# Replacements at a Binder Interface on a DUF5655 Domain Protein

The target is a DUF5655 domain-containing protein from Desulfobulbales. The binder is a 67-residue minibinder with three helices. Structures and binding changes alike come from computer prediction; nothing here was measured in a lab.

Target sequence: MEQQQVESFVRDWPASSTAGKEGFIALWQQVQGLSDATLEFHARPGVSYSLRGICRDRASRPLFVMVDVIDDDPRWLSVCFYGEDVTDPEQRGDLVPGGLLGEDGLCFDIDEADPSVLDYVRRRIDEAYAAASIA

Starting binder, the first parent sequence: SKISEESLRRIREEAMRIMGEAYAKSTSPASKEEILNYARQIEEAEPRKAANIMLLVIAALEKELAQ

Structure prediction before any mutation:
């Protein structure tokens, strides 16, 4: 079960990387709270861990957010959305043409427990979920 | 915000392995072109952006390979 895998991943998170852990937990809890979302968790130890938000009712493009943890020391997060699903009013994102499952991706790096960056990304998650739920 | 050289190397090794497998198994010119476009973007990007692209490629191609 993805839930148990994510719980173990968080439990085993290195003590030296507390800021990344707090950010990851906040994003994980937010996606869990979305009523029509399910989670996928893809572990590649030494490389990355990918937590993916899947909208249950979307047949063609169910992914709405990809929360990647770069397994560096300290760890940091890269959070990606389909570019057409979210806004970026403060121009904080990096556009990756054709990079998210064949469509344009917009990615945000979170490498500190900076409340303004995390809060900005959390608002993008809500936008992406709303977009996925409509279509 | 900076990725260590070791982490970048590990990500690159995994991405290259998956791209090579997908390229070899692809039967369409469009699918091969998509993989070559990923490779171009990875080569041209700064290290941190290259890592992000490689993680996205891993996600995309692992799904295709599972079919």
């Amino acid at each position: 079960m993805e839930q148990q895998q994510v719980e173990s991943f968080v439990r085993d998170w290195p003590a030296s990387s507390t800021a990344g852990k707090e950010g990851f937990i906040a994003l994980w809890q937010q996606v869990q709270g979305l009523s029509d979302a399910t989670l996928e968790f893809h572990a590649r130890p030494g490389v990355s861990y990918s937590l993916r938000g899947i909208c249950r009712d979307r047949a063609s493009r169910p992914l709405f957010v990809m929360v990647d943890v770069i397994d560096d020391d300290p760890r940091w997060l890269s959070v990606c959305f389909y570019g057409e699903d979210v806004t970026d009013p403060e121009q904080r994102g990096d556009l990756v043409p054709g990079g998210l499952l064949g469509e344009d991706g917009l990615c945000f790096d979170i490498d500190e427990a900076d409340p303004s960056v995390l809060d900005y990304v959390r608002r993008r998650i809500d936008e992406a979920y709303a977009a996925a739920s409509i279509a | 915000s900076k990725i260590s050289e070791e982490s970048l190397r590990r990500i690159r090794e995994e991405a290259m392995r998956i791209m090579g497998e997908a390229y070899a198994k692809s039967t369409s010119p469009a699918s091969k072109e998509e993989i070559l476009n990923y490779a171009r973007q990875i080569e041209e990007a700064e290290p941190r952006k290259a890592a992000n692209i490689m993680l996205l490629v891993i996600a995309a191609l692992e799904k295709e390979l599972a079919q």

The target site combines strands and loops. Arg44 and Arg52 bring positive charge, while Asp68, Asp72, Asp109 and Asp111 bring negative charge. Nonpolar surface comes from Val47, Ile70, Trp76, Val96 and Leu101, among others.

Each design makes two replacements in the parent sequence. If binding is predicted to improve, both are kept and the result becomes the new parent; otherwise both are dropped.

## Glutamate 14 to tryptophan, leucine 55 to tyrosine

Q: Glu14 is on helix 1 and Leu55 on helix 3. What do two large aromatic side chains do there?

A: The design is predicted to weaken binding greatly. Glu14 packs against target Arg44 and forms a salt bridge with it; Trp14 keeps the packing, adds Val47 and loses the salt bridge. Tyr55 still touches Ser48 and Ile70, and gains Asp68. Perhaps the added bulk fits poorly at one or both positions.

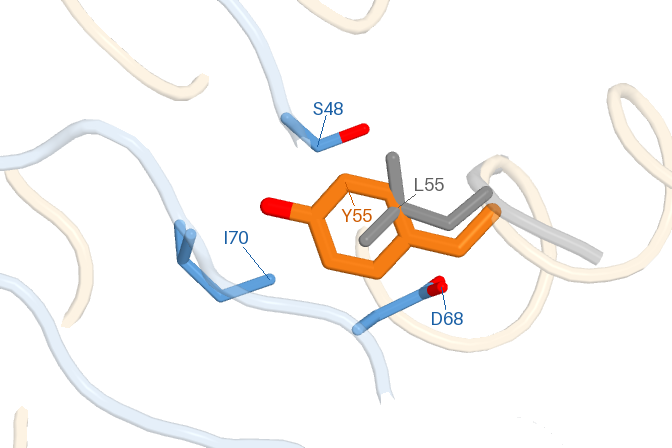
Leucine 55 to tyrosine, with the old side chain in gray, the new one in orange and target Ser48, Asp68 and Ile70 in blue. The close-ups each come from a single predicted structure, whose polar contacts are dashed; the discussion ignores those that don't recur across predictions.

## Isoleucine 3 to arginine, glutamate 62 to arginine

Q: What follows when Ile3, in the N-terminal loop, and Glu62, on helix 3, both become arginine?

A: Binding is predicted to weaken greatly. Ile3 packs on target Trp76, and Glu62 forms salt bridges with Arg44 and Arg52. Neither new arginine is placed reliably by the model. A likely factor is charge: Arg62 would put a positive group where two target arginines had a negative partner.

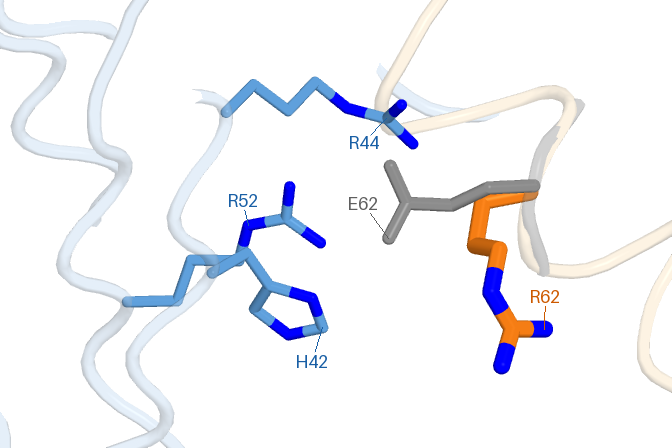
Glutamate 62 to arginine, laid onto the earlier design's pose, near target His42, Arg44 and Arg52.

## Glutamate 14 to tyrosine, glutamate 62 to methionine

Q: Can the binder give up both acidic side chains, one on helix 1 and one on helix 3?

A: A large predicted loss of binding follows. Tyr14 packs on target Arg44 and Val47 but has no salt bridge, and Met62 makes only marginal contact with Arg44. The probable reason is that Arg44 and Arg52 lose their negatively charged partners, though the pair cannot show which replacement matters more.

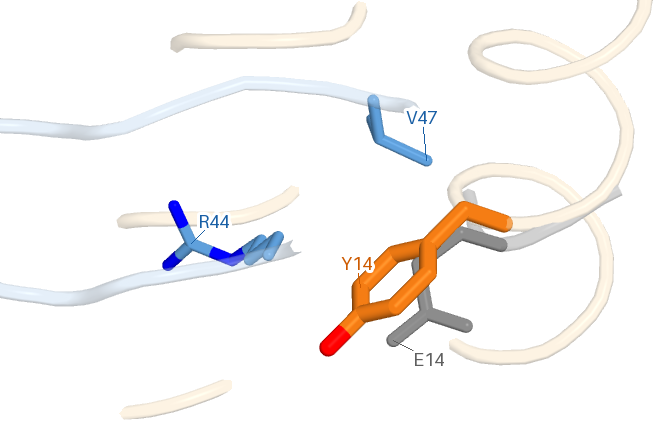
Glutamate 14 to tyrosine beside target Arg44 and Val47.

## Tyrosine 38 to leucine, alanine 60 to tyrosine

Q: Tyr38 lies on helix 2 and Ala60 on helix 3. What happens when one loses its ring and the other gains one?

A: Predicted binding stays about the same. Tyr38 makes only weak contact with target Gly98, Gly99 and Gly102, whereas Leu38 packs on Gly99. Tyr60 keeps the Leu101 contact of Ala60 and adds Tyr82 and Leu100. Elsewhere, Leu55 loses Ser48 and Leu56 loses Gly99, which may offset the gains.

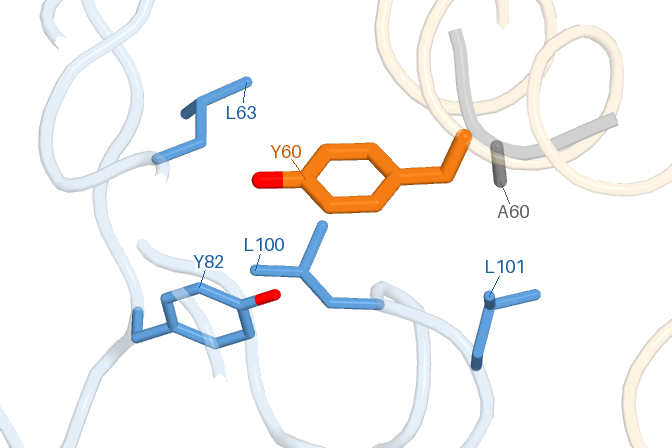
Alanine 60 to tyrosine, with target Leu63, Tyr82, Leu100 and Leu101.

## Serine 7 to alanine, arginine 9 to glutamate

Q: Both positions are on helix 1. Does removing a hydroxyl at one and reversing the charge at the other matter?

A: Hardly, since the design is predicted to bind about as well as its parent. Ala7 packs on target Asp72 just as Ser7 does, and position 9 has no steady target contact before or after. The likely reason is simply that little changes at the interface.

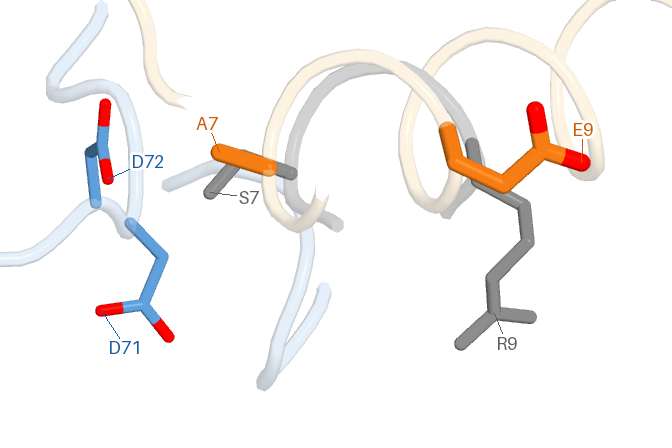
Serine 7 to alanine and arginine 9 to glutamate near target Asp71 and Asp72.

## Lysine 2 to tryptophan, glutamine 41 to methionine

Q: Lys2 is in the N-terminal loop and Gln41 on helix 2. What if both become more nonpolar?

A: No real change in binding is predicted. Lys2 has only a slight contact with target Asp72, and Trp2 has no steady one. The side chain of Gln41 hydrogen-bonds to the backbone of Pro97; Met41 replaces that with faint contact to Val96 and Pro97. That hydrogen bond therefore seems to contribute little.

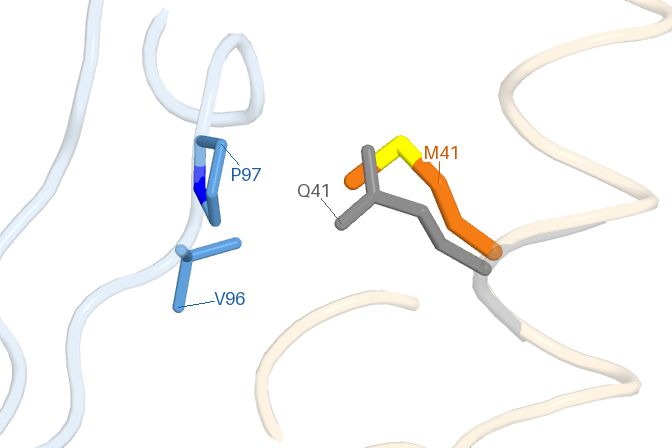
Glutamine 41 to methionine beside target Val96 and Pro97.

## Serine 7 to methionine, isoleucine 18 to valine

Q: On helix 1, what do a much longer side chain at position 7 and a slightly shorter one at position 18 do?

A: This design is predicted to weaken binding. Met7 touches more of the target than Ser7 did, reaching Val47, Ile70 and Asp71 as well as Asp72. Val18 loses a weak contact with Arg44, and the salt bridge from Glu62 to Arg52 also disappears. Possibly the larger Met7 disturbs the surrounding fit.

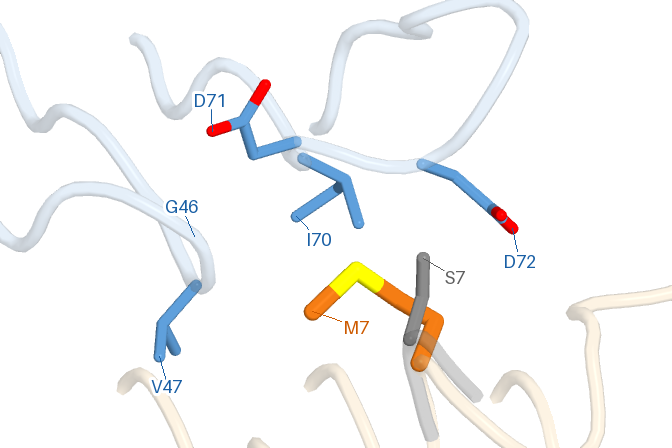
Serine 7 to methionine, with target Gly46, Val47, Ile70, Asp71 and Asp72.

## Isoleucine 3 to arginine, isoleucine 18 to glutamate

Q: What if two isoleucines, one in the N-terminal loop and one on helix 1, become charged?

A: Binding is predicted to weaken, despite new polar contacts. Arg3 leaves target Trp76 and pairs with Asp73, while Glu18 forms a salt bridge with Arg44. Losing nonpolar contact at Trp76 may cost more than the new charge pairs return, but the contacts do not settle it.

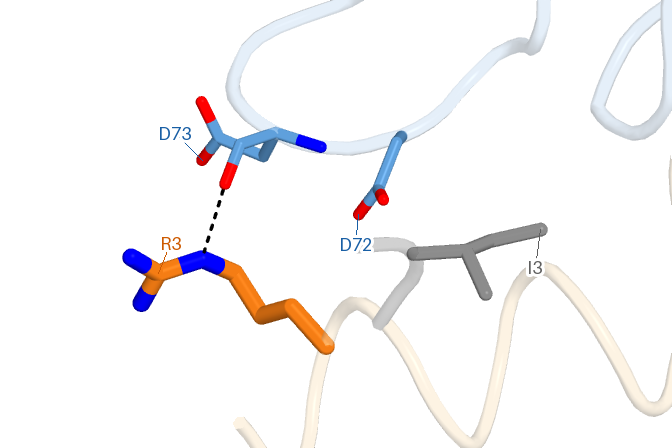
Isoleucine 3 to arginine, with the old binder laid onto the new pose, near target Asp72 and Asp73.

## Lysine 49 to arginine, glutamate 62 to lysine

Q: Both residues are on helix 3. One replacement keeps a positive charge and the other reverses a negative one. What is the result?

A: It is a predicted weakening. Arg49 keeps the side-chain hydrogen bond to the backbone of target Leu95 and adds a salt bridge with Asp94. Lys62 loses both salt bridges and barely meets Arg44. Like charges at position 62 are the more likely problem, although the two replacements were not separated.

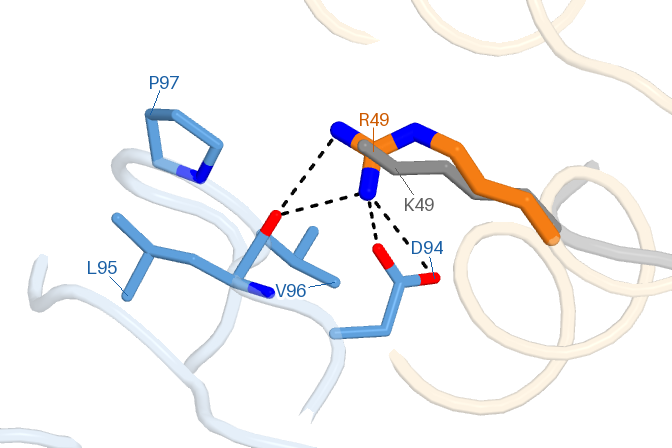
Lysine 49 to arginine, with target Asp94, Leu95, Val96 and Pro97.

## Lysine 49 to leucine, alanine 60 to glutamate

Q: On helix 3, what happens if position 49 loses its charge and position 60 gains one?

A: Predicted binding is essentially unchanged. Leu49 gives up the hydrogen bond to the backbone of target Leu95 and has only slight contact with Asp94 and Val96. Glu60 packs on Leu100 and Leu101. Position 60 may tolerate a charged group because its longer chain can still pack there.

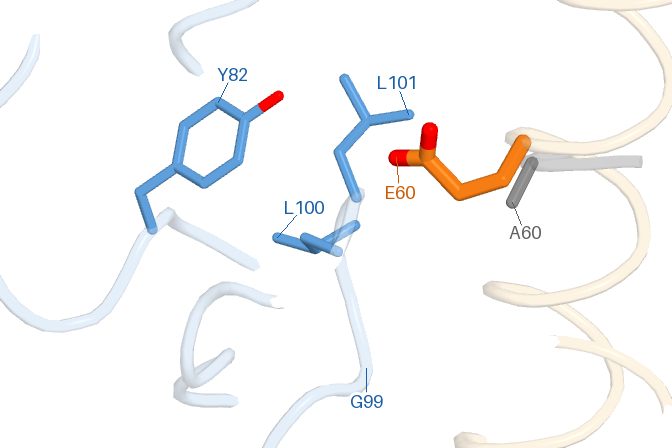
Alanine 60 to glutamate near target Tyr82, Gly99, Leu100 and Leu101.

## Leucine 56 to phenylalanine, glutamate 62 to methionine

Q: Leu56 and Glu62 share helix 3. What do an aromatic ring and a neutral side chain do in their places?

A: Together they are predicted to weaken binding greatly. Leu56 packs on target Cys80, Val96 and Gly99; Phe56 keeps Val96 but shifts to Tyr82 and Gly105. Met62 still packs on Arg44, without either salt bridge. Lost charge pairing probably contributes, and the bulkier ring may too.

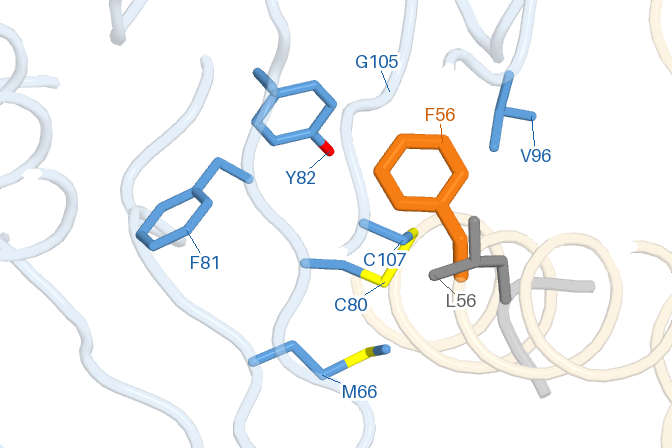
Leucine 56 to phenylalanine, with target Met66, Cys80, Phe81, Tyr82, Val96, Gly105 and Cys107.

## Serine 4 to glycine, glutamate 14 to histidine

Q: What if Ser4, in the N-terminal loop, loses its side chain while Glu14, on helix 1, becomes histidine?

A: The prediction is nearly level with the parent sequence. Gly4 keeps its backbone hydrogen bond to target Asp72 but loses the side-chain one. His14 still packs on Arg44 without the salt bridge. Seemingly, neither lost polar contact is essential here, perhaps because the main packing and backbone contacts remain.

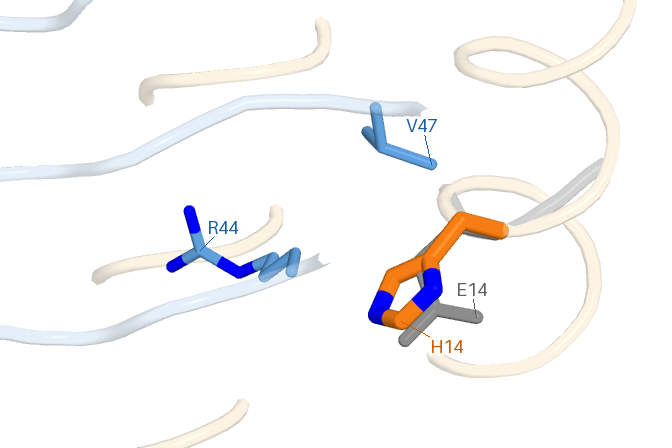
Glutamate 14 to histidine beside target Arg44 and Val47.

## Leucine 56 to arginine, alanine 60 to methionine

Q: On helix 3, can position 56 take a long charged side chain while position 60 takes a long nonpolar one?

A: Yes, with about the same predicted binding. Arg56 packs on target Asp68, Cys80 and Gly99, forms a salt bridge with Asp68 and hydrogen-bonds to Ser78. Met60 packs on Leu101 and Gly102. The new charge pairing may make up for the nonpolar contact lost at Val96.

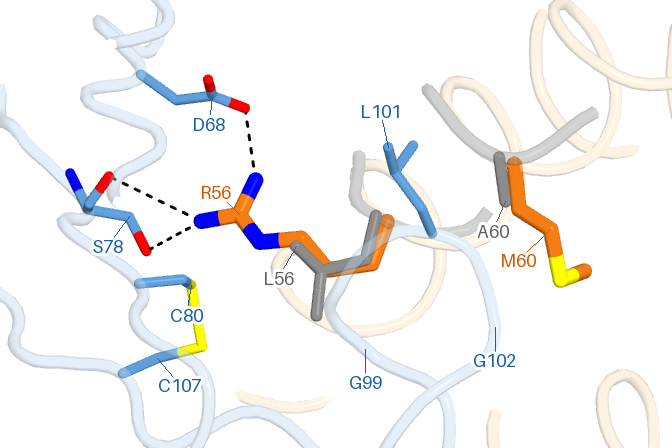
Leucine 56 to arginine and alanine 60 to methionine, with target Asp68, Ser78, Cys80, Gly99, Leu101, Gly102 and Cys107.

## Isoleucine 11 to threonine, asparagine 52 to isoleucine

Q: Helix 1 becomes more polar at position 11, and helix 3 less polar at position 52. How does the design fare?

A: It is predicted to strengthen binding, so both replacements are carried forward. Thr11 packs on target Val47, as Ile11 did. Asn52 hydrogen-bonds to Ser78 and Asp109; Ile52 instead packs on Trp76, Ser78 and Cys107. Nonpolar contact with Trp76 is a plausible source of the gain, though the pair was not split.

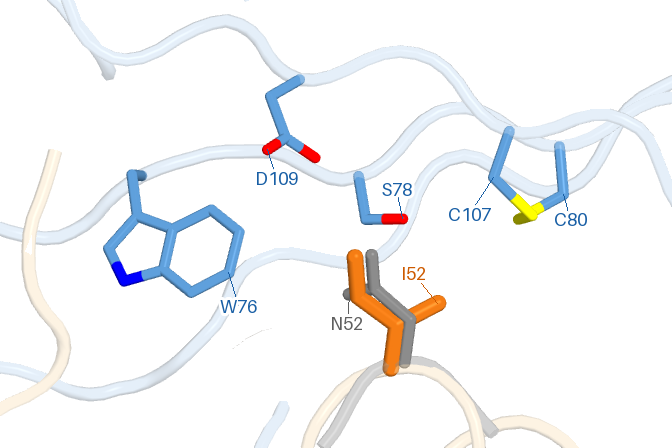
Asparagine 52 to isoleucine near target Trp76, Ser78, Cys80, Cys107 and Asp109.

## Leucine 56 to proline, glutamate 62 to asparagine

Q: The parent sequence now carries Thr11 and Ile52. What do proline and asparagine do on its helix 3?

A: Binding is predicted to weaken greatly. Pro56 keeps target Cys80 but loses Val96 and Gly99. Asn62 hydrogen-bonds to Arg44 in place of the two salt bridges, and Ile52 loses Ser78. Proline commonly disrupts helices, which probably hurts here alongside the missing charge.

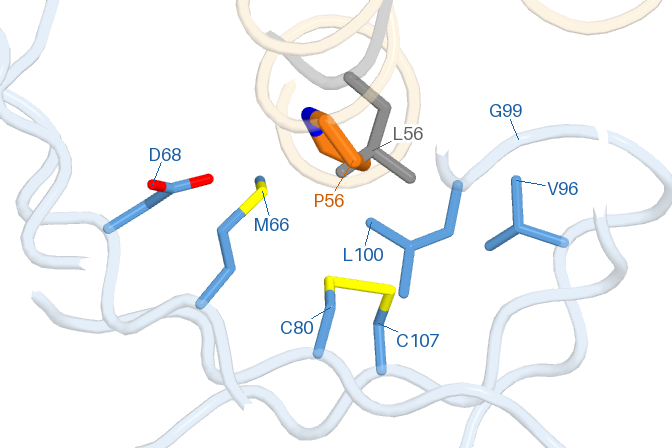
Leucine 56 to proline, with target Met66, Asp68, Cys80, Val96, Gly99, Leu100 and Cys107.

## Tyrosine 38 to methionine, alanine 60 to lysine

Q: What if helix 2 exchanges an aromatic ring for a flexible chain, and helix 3 gains a long charged one?

A: The pair is predicted to strengthen binding, and both replacements join the parent sequence. Met38 packs on target Gly99, where Tyr38 had only weak contact. Lys60 keeps Leu101 and adds Gly102. Similar contacts from Leu38 and Met60 brought no gain in earlier pairs, so contacts alone do not explain this one.

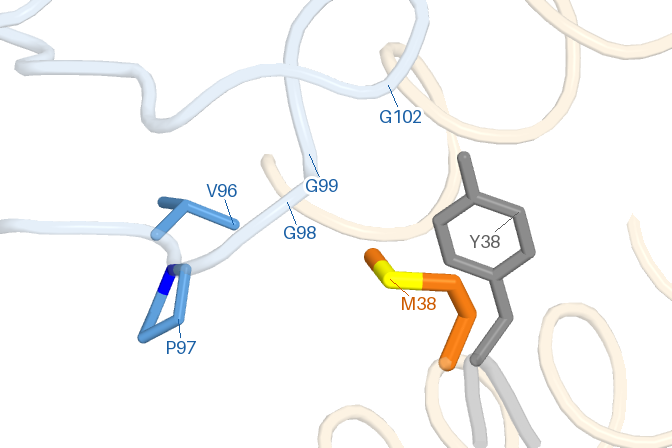
Tyrosine 38 to methionine near target Val96, Pro97, Gly98, Gly99 and Gly102.

## Serine 1 to asparagine, leucine 56 to isoleucine

Q: With Met38 and Lys60 now also in the parent sequence, what do two modest replacements do, one at the N-terminus and one on helix 3?

A: They are predicted to weaken binding greatly. Ser1 hydrogen-bonds to target Asp111 through both backbone and side chain, but Asn1 hardly reaches it. Ile56 keeps Cys80 and Val96, gains Met66 and Leu100, and loses Gly99. The lost polar contacts may contribute, yet the size of the drop is not clearly explained.

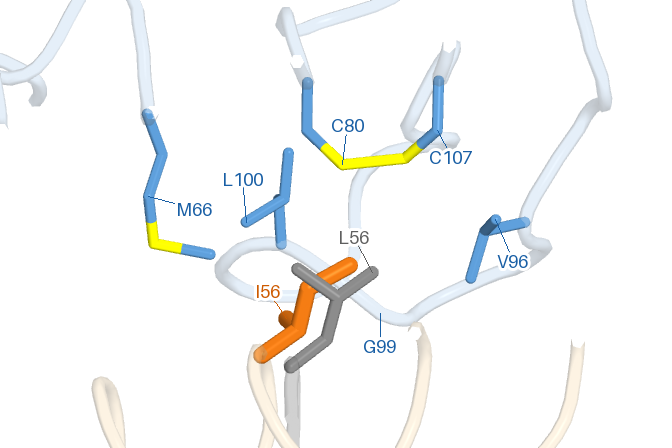
Leucine 56 to isoleucine, with target Met66, Cys80, Val96, Gly99, Leu100 and Cys107.

## Serine 7 to asparagine, alanine 59 to leucine

Q: What happens when helix 1 gains a larger polar side chain and helix 3 a larger nonpolar one?

A: Binding is predicted to weaken greatly, even with added contacts. Asn7 hydrogen-bonds to the backbone of target Gly46, Val47 and Asp71, and Leu59 adds Arg52 and Leu101 to Met66. Meanwhile Ser1 loses its backbone hydrogen bond to Asp111, and Arg10 loses those to the backbone of Gly46 and Asp71. The extra bulk may displace these neighbors.

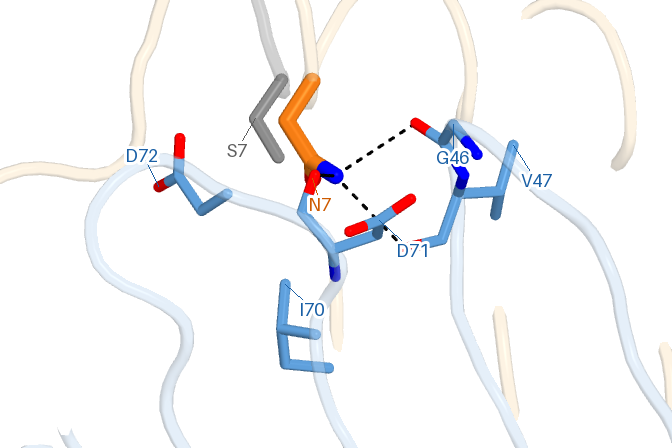
Serine 7 to asparagine near target Gly46, Val47, Ile70, Asp71 and Asp72.

## Methionine 16 to glutamate, lysine 49 to leucine

Q: What if Met16, on helix 1, becomes acidic and Lys49, on helix 3, becomes nonpolar?

A: Predicted binding is about the same, so the parent sequence stands. Position 16 has no steady target contact either way. Leu49 still packs on target Asp94 but loses the hydrogen bond to the backbone of Leu95. The retained packing may be enough to offset that loss.

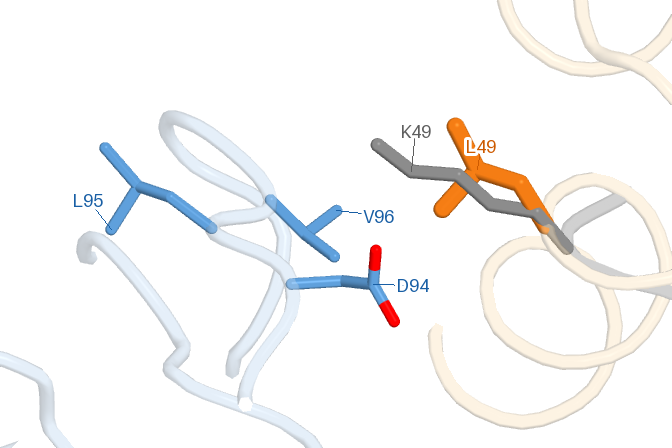
Lysine 49 to leucine beside target Asp94, Leu95 and Val96.

## The final design

The best design is the parent sequence carrying Thr11, Met38, Ile52 and Lys60. It is predicted to bind far more strongly than the starting binder.

Final binder: SKISEESLRRTREEAMRIMGEAYAKSTSPASKEEILNMARQIEEAEPRKAAIIMLLVIAKLEKELAQ

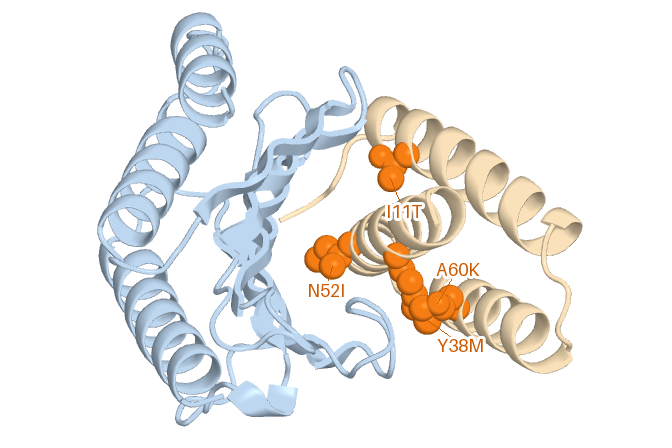
The whole final complex, with the target in pale blue, the binder in pale orange and the side chains that differ from the start as orange spheres.

## What this target wants from a binder

The predictions favor a nonpolar stretch on helix 3, flanked by charge. Ile52 meets target Trp76 and Cys107, Leu55 meets Ile70, and Leu56 meets Cys80 and Val96. At position 56, phenylalanine, proline and isoleucine all appear in much weaker designs, while arginine is tolerated in one pair. In the loop, Ile3 suits Trp76, and both designs with Arg3 are predicted to be weaker.

Position 62 favors glutamate, facing Arg44 and Arg52: every design that replaces it is predicted to lose binding, always with a second change present. Position 14 is less strict, since histidine is tolerated but designs with tryptophan or tyrosine fare badly.

Small side chains look best at positions 7 and 59, though leucine 59 was tried only alongside asparagine 7. Position 60 accepts varied longer side chains, and lysine appears in the best design. Position 49 tolerates leucine. The main things to avoid are positive charge facing the target's arginines, and added bulk where helix 1 already sits close. More contacts do not guarantee stronger predicted binding, and because replacements came in pairs, these preferences remain provisional.